# Side-chain swaps in a minibinder against a CDGSH-type zinc finger protein

An arginine set between two cysteines marked the binding site on the target, a CDGSH-type zinc finger protein from Mobiluncus.

Target sequence: MDFAGTETANHQPYTERIDIVEGPQLRMGDDGRCAYARFCHGPAGDAWTQVATAQTPAEVAAATKVIDECPADRLTRLDPQGAVQEPDLEPLVVVAQDPQNECSAGIYVQGGIPLTDANGETYPVQNRYVLCRCADTKNTPFCDASHVNIGFDDGHING

Starting minibinder, 63 residues: MSYILRINLPSGETFTLESEEPIKVLRKAKIKVKYADGSETERLFDSDDPFLITEPAELIIYR

Folding the sequences together gives this model.
């Protein structure tokens, strides 16, 4: 149950999450909407550890990178006043595969592109999000990593 | 100018993305792009070349 909740996707991004990691130089929000992309882990440790310990400008830059690379915007940087800080990304849509995990993946969207449903209702703007394409999410329309659990395979995992 | 990309998910759900800048699409899966003039293209293989949406289009995602 470390993935997005069982409720329908809400139009109020991450305001209901209370998981905040405080560090000496950084604050990170974690709203649990994980797409199992694993960008938050790297040679310098995971995002949670890096945020909690980063002191030097180089350590802060490394932590910032792993936070900003989360494709689901699950992890966000917060300023001292609690405002979300997002990278300025170009509009990009990636229909993704995860060959390392032997499955196909969702649709990564970045660039702060507004998402409007078939009823004409627009979700609150998110800098990044991952849409489900395995059709098994419990948090429609967003990926909740169900693709990993069901072994989603669109026939093109390796190209 | 607005760039509009409609995404048809395999679930049957349809969503609209609207950007003030051209939208790049990286194809790591089979997709179909349908344009307003009725022209279509279907791409089947992984490509590192982004596909650029410069006019209203519909992206059909296969499961």
């Amino acid at each position: 149950m470390d993935f997005a909740g069982t409720e329908t996707a809400n139009h109020q991004p991450y305001t209901e999450r209370i998981d905040i990691v405080e560090g000496p130089q950084l604050r990170m929000g974690d709203d649990g909407r994980c797409a199992y992309a694993r960008f938050c882990h790297g040679p310098a440790g995971d995002a949670w550890t890096q945020v909690a310990t980063a002191q030097t400008p180089a350590e802060v830059a490394a932590a910032t990178k792993v936070i900003d690379e989360c494709p689901a915007d699950r992890l966000t940087r917060l300023d001292p006043q609690g405002a979300v800080q997002e990278p300025d990304l170009e509009p990009l849509v990636v229909v993704a595969q995860d060959p390392q995990n032997e499955c196909s993946a969702g649709i990564y969207v970045q660039g702060g592109i507004p998402l409007t449903d078939a009823n004409g209702e627009t979700y609150p703007v998110q800098n990044r999000y991952v849409l489900c394409r395995c059709a098994d999410t419990k948090n429609t329309p967003f990926c909740d990593a169900s693709h990993v659990n069901i072994g989603f395979d669109d026939g093109h995992i390796n190209g | 100018m607005s760039y509009i990309l409609r995404i048809n998910l395999p679930s049957g759900e349809t969503f609209t993305l609207e950007s003030e800048e051209p939208i790049k699409v990286l194809r790591k899966a089979k997709i179909k792009v349908k344009y307003a003039d009725g022209s279509e293209t279907e791409r089947l293989f992984d490509s590192d070349d982004p596909f650029l949406i410069t006019e209203p289009a519909e992206l059909i995602i296969y499961r």

That arginine, target Arg133, lay against binder Pro10 and Ile61. Nearby, binder strands 2 and 3 formed backbone hydrogen bonds with two largely hydrophobic stretches of the target. Every structure and every effect on binding described here came from computation rather than experiment. Each candidate carried swaps in the binder and was compared with the running best, initially the starting design.

(1) The swaps p.Leu26Phe and p.Leu59Met left predicted binding about the same and were not kept. In strand 3, Phe26 reproduced leucine's packing against target Leu92 and Val94 and its backbone bonds to target Val93 and Val95. Position 59, in strand 7, only grazed target Val93 with either side chain.

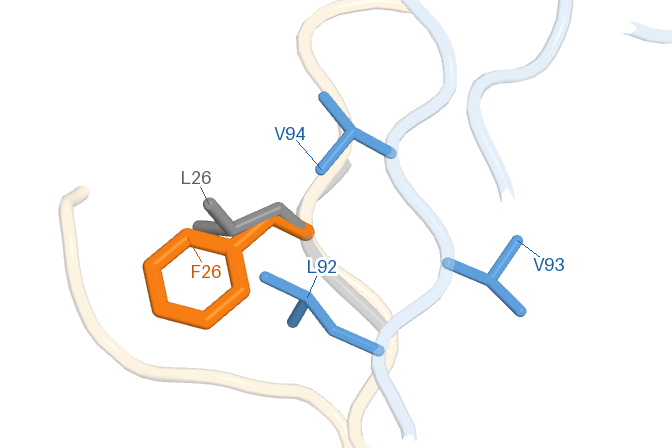
The swap p.Leu26Phe beside target Leu92, Val93 and Val94, with the old side chain gray, the new one orange and target residues blue. Dashes in these pictures mark polar contacts in a single prediction; the text follows the consensus of the predictions, so the two can differ.

(2) A candidate with p.Glu13Leu and p.Ala36Leu ranked level with the running best, which stayed in place. Position 13, in strand 2, traded a hydrogen bond to target Thr140 for a faint contact, suggesting that the bond mattered little. Loop position 36 never engaged the target steadily.

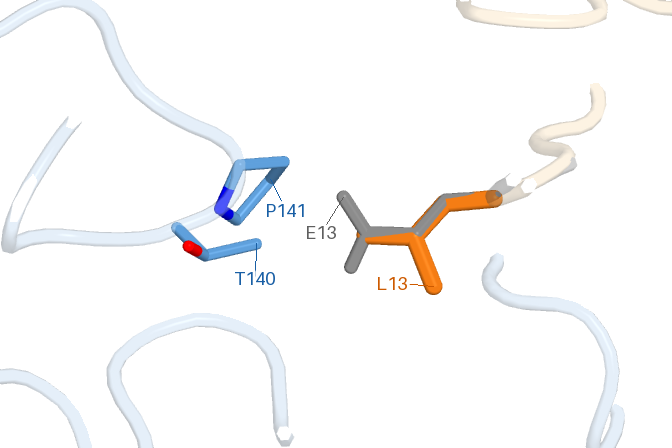
The swap p.Glu13Leu beside target Thr140 and Pro141.

(3) Combining p.Ile23Val and p.Lys28Ile gave a poorer predicted binder. Strand 3 residue Ile23 had brushed target Pro91, Val93 and Ile113, while loop residue Lys28 had hydrogen-bonded through its backbone to target Val95 and Gln97. The candidate could not be placed reliably, so its contacts were unknown.

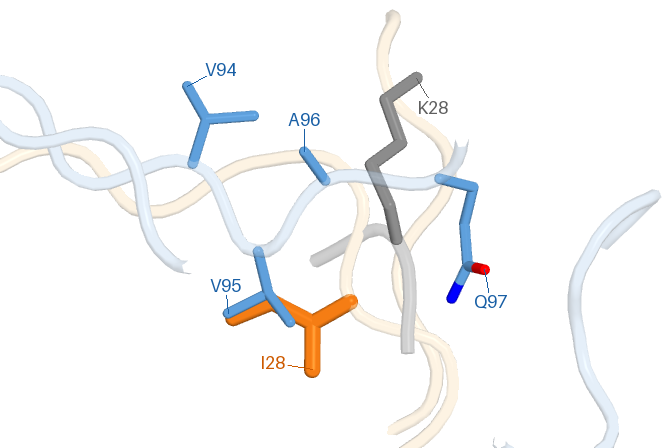
The swap p.Lys28Ile beside target Val94 through Gln97.

(4) With p.Leu9Trp, p.Pro10Glu and p.Ile61Phe, the design scored below the running best. Leu9 in strand 1 had skimmed target Ile107 and Cys132, and loop residue Pro10 and strand 7 residue Ile61 had rested on target Arg133. The larger aromatics may have crowded this patch, but no dependable model emerged to show it.

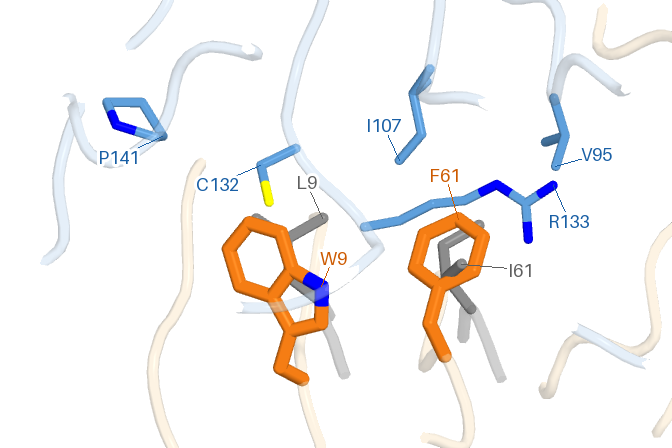
The swaps p.Ile61Phe and p.Leu9Trp near target Ile107, Cys132 and Arg133.

(5) The pair p.Leu17Ile and p.Pro22Lys was predicted to weaken binding. Leu17 in strand 2 had nestled against target Val109 and Ile113, whereas loop residue Pro22 had scarcely reached target Pro91. The new complex was too uncertain to interpret.

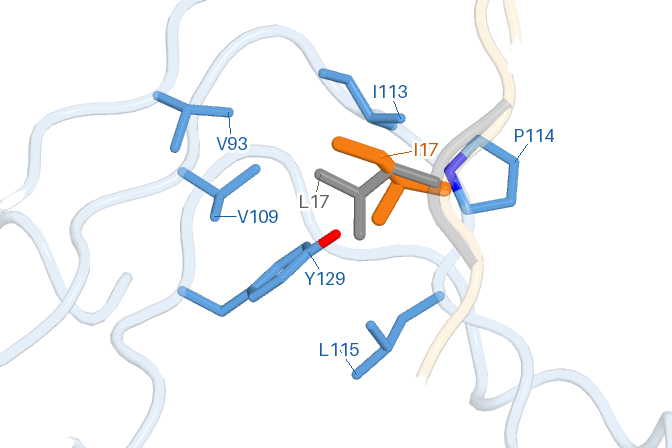
The swap p.Leu17Ile near target Val109, Ile113 and Leu115.

(6) Pairing p.Leu17Ile with p.Pro22Trp also ranked worse, again without a settled placement. Isoleucine branches closer to the backbone than leucine and may have fitted target Val109 and Ile113 less well, although both candidates also lost binder Pro22.

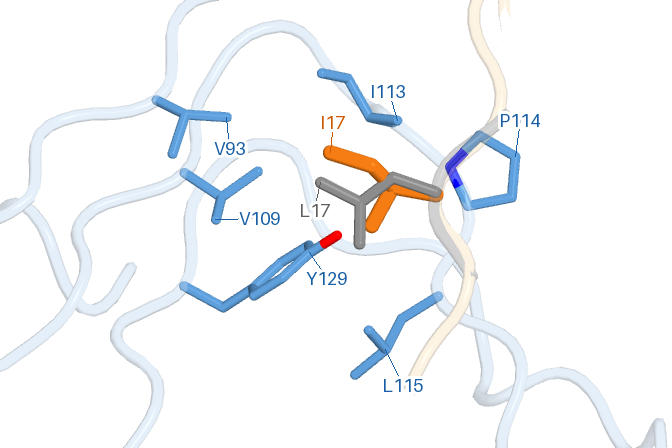
The swap p.Leu17Ile near target Val93, Val109 and Ile113.

(7) Together, p.Pro10Ile and p.Glu18Tyr were expected to reduce affinity. They removed the rigid proline next to target Arg133 and a strand 2 glutamate at the fringe of target Ile113 and Pro114. With no trustworthy geometry for the candidate, the cause remained open.

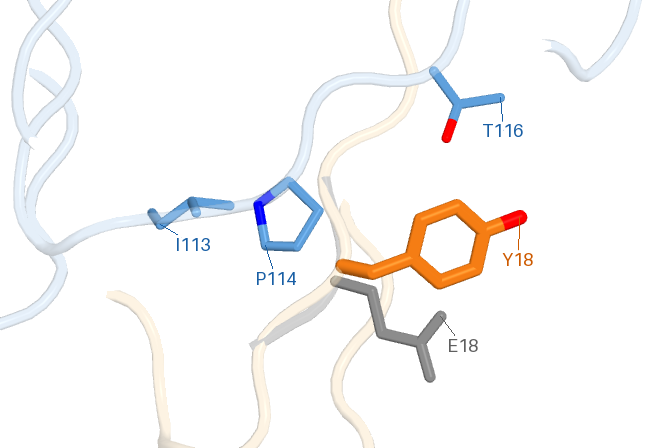
The swap p.Glu18Tyr beside target Ile113, Pro114 and Thr116.

(8) The candidate bearing p.Phe15Ser and p.Leu17Ile was a poorer predicted binder. Phe15 in strand 2 had covered target Leu115, Asp117 and Pro141. A small, polar serine probably could not fill that space, but the binding mode was unresolved and the second swap may have contributed.

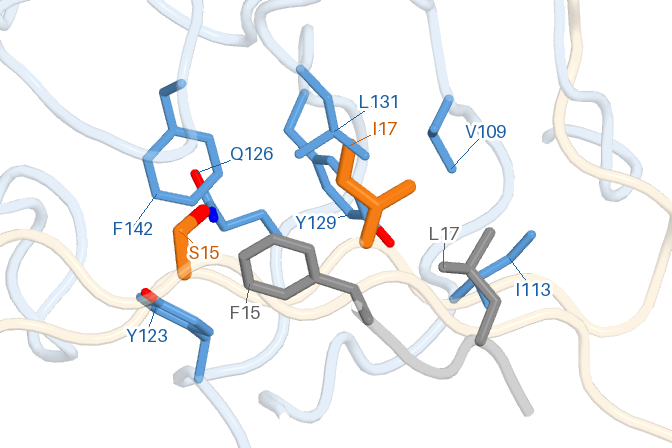
The swaps p.Leu17Ile and p.Phe15Ser, laid onto the earlier design's pose, near target Val109, Ile113, Tyr123 and Leu131.

(9) The swaps p.Glu18Ile, p.Ser19Leu and p.Leu44Glu ranked better, and all three entered the running best. In strand 2, Ser19 had hardly met target Pro91, whereas Leu19 packed against both it and target Ile113, a plausible hydrophobic gain. Position 18 and loop position 44 stayed marginal, near target Pro114 and His156 respectively. Binder Leu17 shifted from target Val109 to Leu115, and binder Lys24 lost its backbone bond to target Pro91.

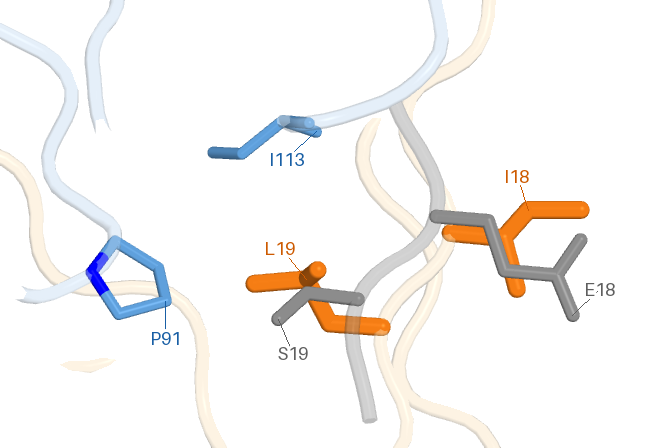
The swaps p.Ser19Leu and p.Glu18Ile beside target Pro91 and Ile113.

(10) Introducing p.Phe15Thr and p.Ile18Phe produced a candidate that scored far below the running best. It had no reliable orientation on the target. Binder Phe15 had contacted target Leu115, Asp117, Tyr123 and Pro141, while binder Ile18 had been peripheral, so losing the large nonpolar group at position 15 seemed the likelier cause.

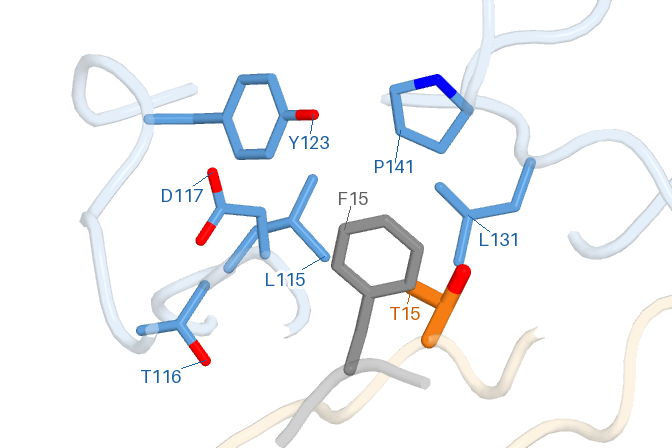
The swap p.Phe15Thr among target Leu115, Asp117, Tyr123 and Pro141.

(11) The combination of p.Ile18Glu and p.Phe45Pro was predicted to strengthen binding greatly and became the running best. Loop residue Phe45 had made no lasting contact, but Pro45 lay against target His156 and Gly159. Proline's constrained ring may have shaped the loop to meet them. The restored Glu18 only skirted target Ile113 and Pro114, though its share could not be separated.

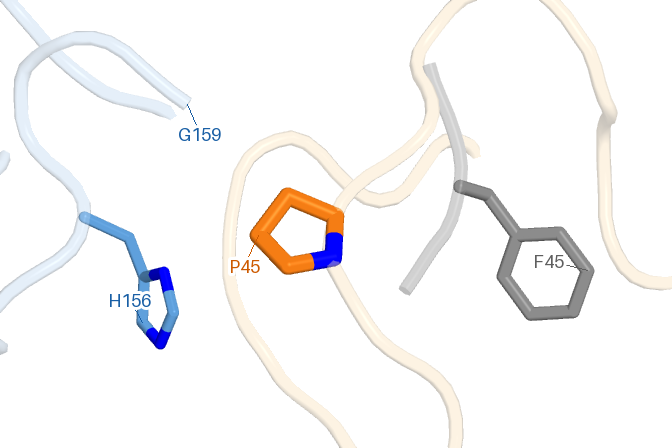
The swap p.Phe45Pro beside target His156 and Gly159, with the old binder laid onto the new pose.

(12) A candidate with p.Arg27Glu, p.Lys28Glu and p.Ala29Lys, spanning the end of strand 3 and the next loop, ranked far worse. Yet Glu27 gained packing against target Val95, Glu28 kept the backbone bond to it, and Lys29 formed a salt bridge with target Asp154. Lys29 also brought positive charge close to target Arg133. That repulsion may have outweighed the gains, along with lost packing elsewhere, including binder Pro45 against target His156.

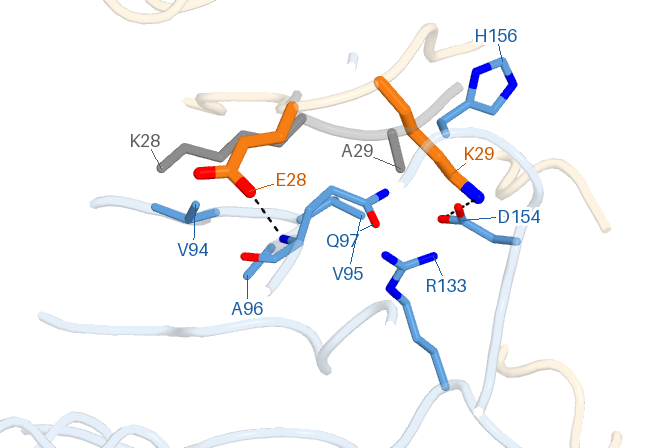
The swaps p.Lys28Glu and p.Ala29Lys near target Val95, Gln97, Arg133 and Asp154.

(13) The swaps p.Phe15Ile, p.Leu19Ser and p.Pro45Phe were expected to reduce affinity sharply. Ile15 retained target Leu115 and Pro141 and reached Leu131, but gave up target Asp117 and Tyr123. Ser19 loosened contact with target Pro91 and Ile113, and Phe45 disengaged. Added backbone bonds along strand 2 apparently did not compensate.

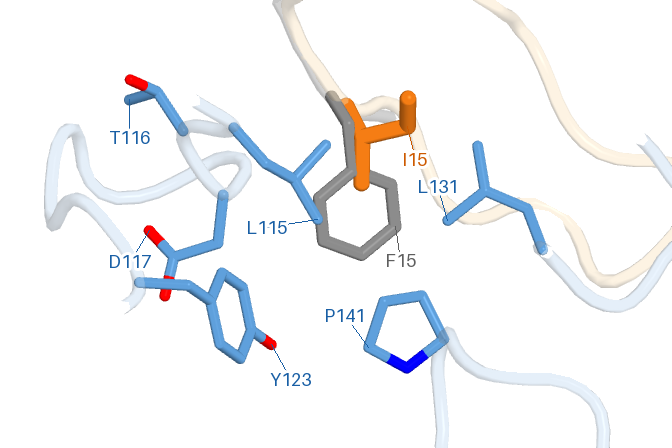
The swap p.Phe15Ile among target Leu115, Leu131 and Pro141.

(14) With p.Leu17Asp and p.Glu44Asp, the design was a far poorer predicted binder. Leu17 had sat against target Ile113 and Leu115, while Glu44 had merely brushed target His156. Burying a carboxylate among those aliphatic residues would probably be costly, although the modelled complex was too uncertain to confirm this.

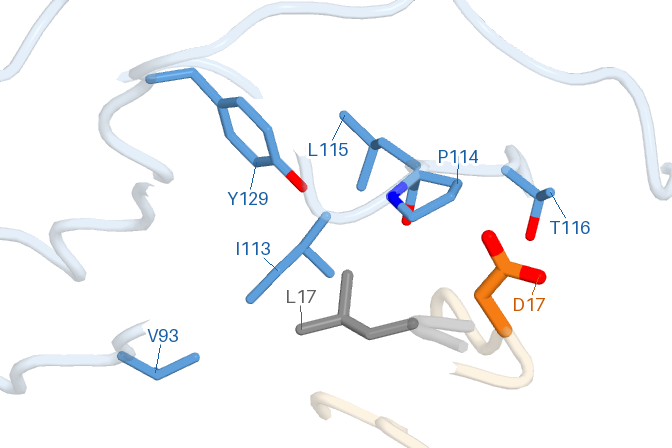
The swap p.Leu17Asp near target Ile113, Pro114 and Leu115.

(15) The loop swaps p.Ala29Val and p.Lys30Leu scored far below the running best. Ala29 had fitted against target Val95, and Lys30 had lightly touched target His156. No credible arrangement was found, but as with lysine earlier, a larger residue at position 29 may have been hard to accommodate.

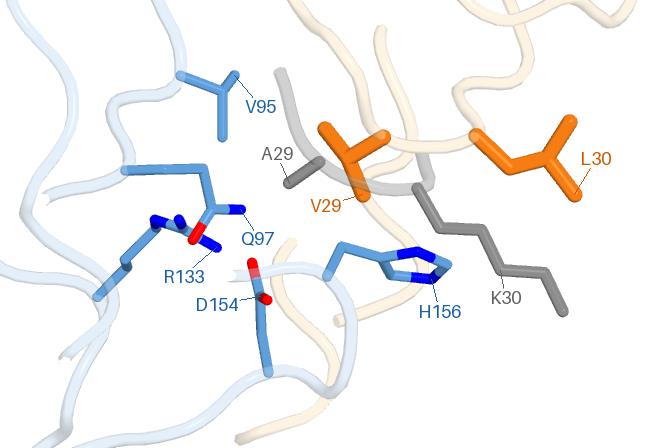
The swaps p.Ala29Val and p.Lys30Leu near target Val95, Arg133 and His156.

(16) Together, p.Lys28Arg and p.Pro45Phe were predicted to weaken binding markedly. Arg28 preserved lysine's backbone bonds and added packing against target Val95. Phe45 kept target Gly159 but lost His156, which pointed to the missing proline as the more probable cause.

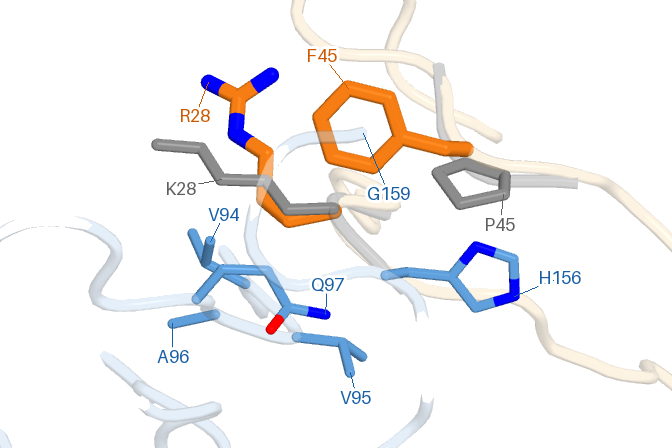
The swaps p.Lys28Arg and p.Pro45Phe near target Val95, Gln97, His156 and Gly159.

(17) The candidate carrying p.Phe15Leu and p.Leu19Ser was a better predicted binder and became the running best. Leu15 exchanged target Tyr123 for Leu131 while holding target Leu115, Asp117 and Pro141. Ser19 surrendered leucine's packing, and binder Val25, Pro45 and Ile61 also lost some. However, binder Glu18 and Lys24 gained backbone bonds to target Pro114 and Pro91 respectively, and binder Ile23 settled against target Ile113. The smaller side chains may have let the strands pair more closely.

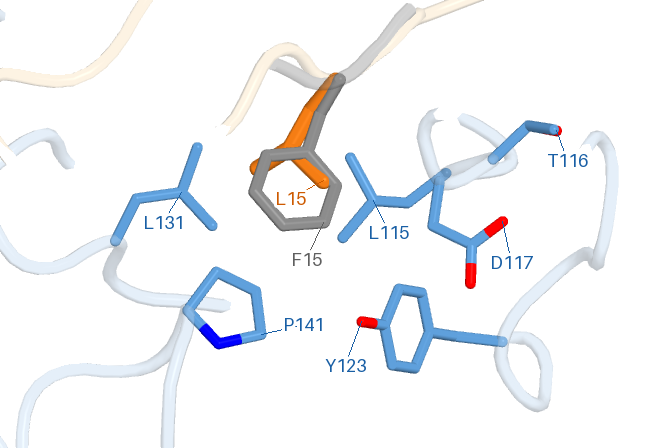
The swap p.Phe15Leu among target Leu115, Asp117, Tyr123, Leu131 and Pro141.

(18) The swaps p.Glu13Leu, p.Leu17Ile and p.Pro45Phe ranked far worse. Leu13 gained packing against target Pro141, but Ile17 lacked the contact with target Val109 that leucine had regained, and Phe45 left target His156. The backbone bonds to target Pro114 and Pro91 also disappeared, suggesting a broadly looser fit.

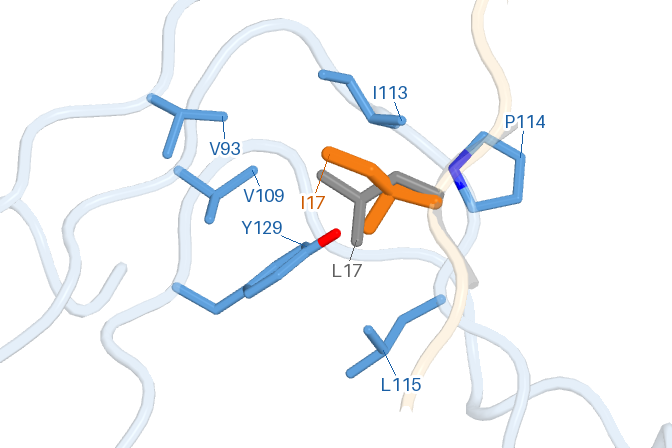
The swap p.Leu17Ile near target Val109, Ile113 and Pro114.

Candidate 17 was the best overall. It carried p.Phe15Leu, p.Leu44Glu and p.Phe45Pro relative to the start, ranked far better than that design, and had a confidently predicted interface.

Final sequence: MSYILRINLPSGETLTLESEEPIKVLRKAKIKVKYADGSETEREPDSDDPFLITEPAELIIYR

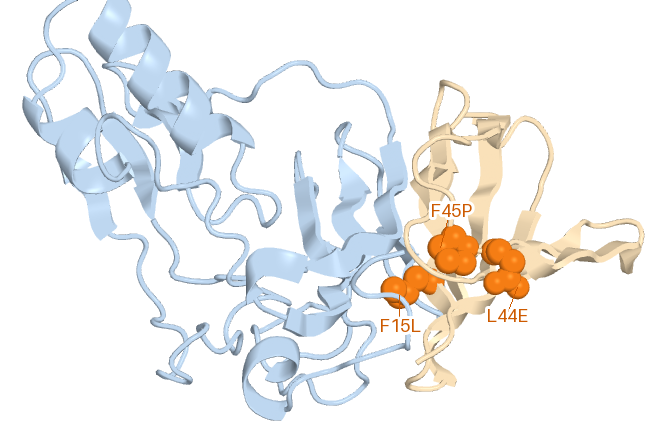
The final complex, with the target pale blue, the binder pale orange and side chains that differ from the start shown as orange spheres.

The predictions favored backbone pairing along both target stretches. Binder Thr14, Thr16 and Glu18 bonded to target Ala118, Thr116 and Pro114, while binder Lys24, Leu26 and Lys28 ran along target Pro91, Val93 and Val95. The preferred side chains were leucine at binder position 15, against target Leu115, Leu131 and Pro141; leucine at 17, against target Val109, Ile113 and Leu115; and proline at 45, against target His156. The best design also kept binder Pro10 and Ile61 on target Arg133, and a salt bridge from binder Lys24 to target Glu90. Binder position 26 tolerated leucine or phenylalanine, and serine sufficed at 19 alongside Leu15.

Because every candidate combined swaps, preferences at single positions remained inferences. Within that limit, the predictions disfavored small polar residues at binder position 15, isoleucine or aspartate at 17, a return to phenylalanine at 45, and enlarging Ala29, whether with valine or with a positive side chain reaching toward target Arg133.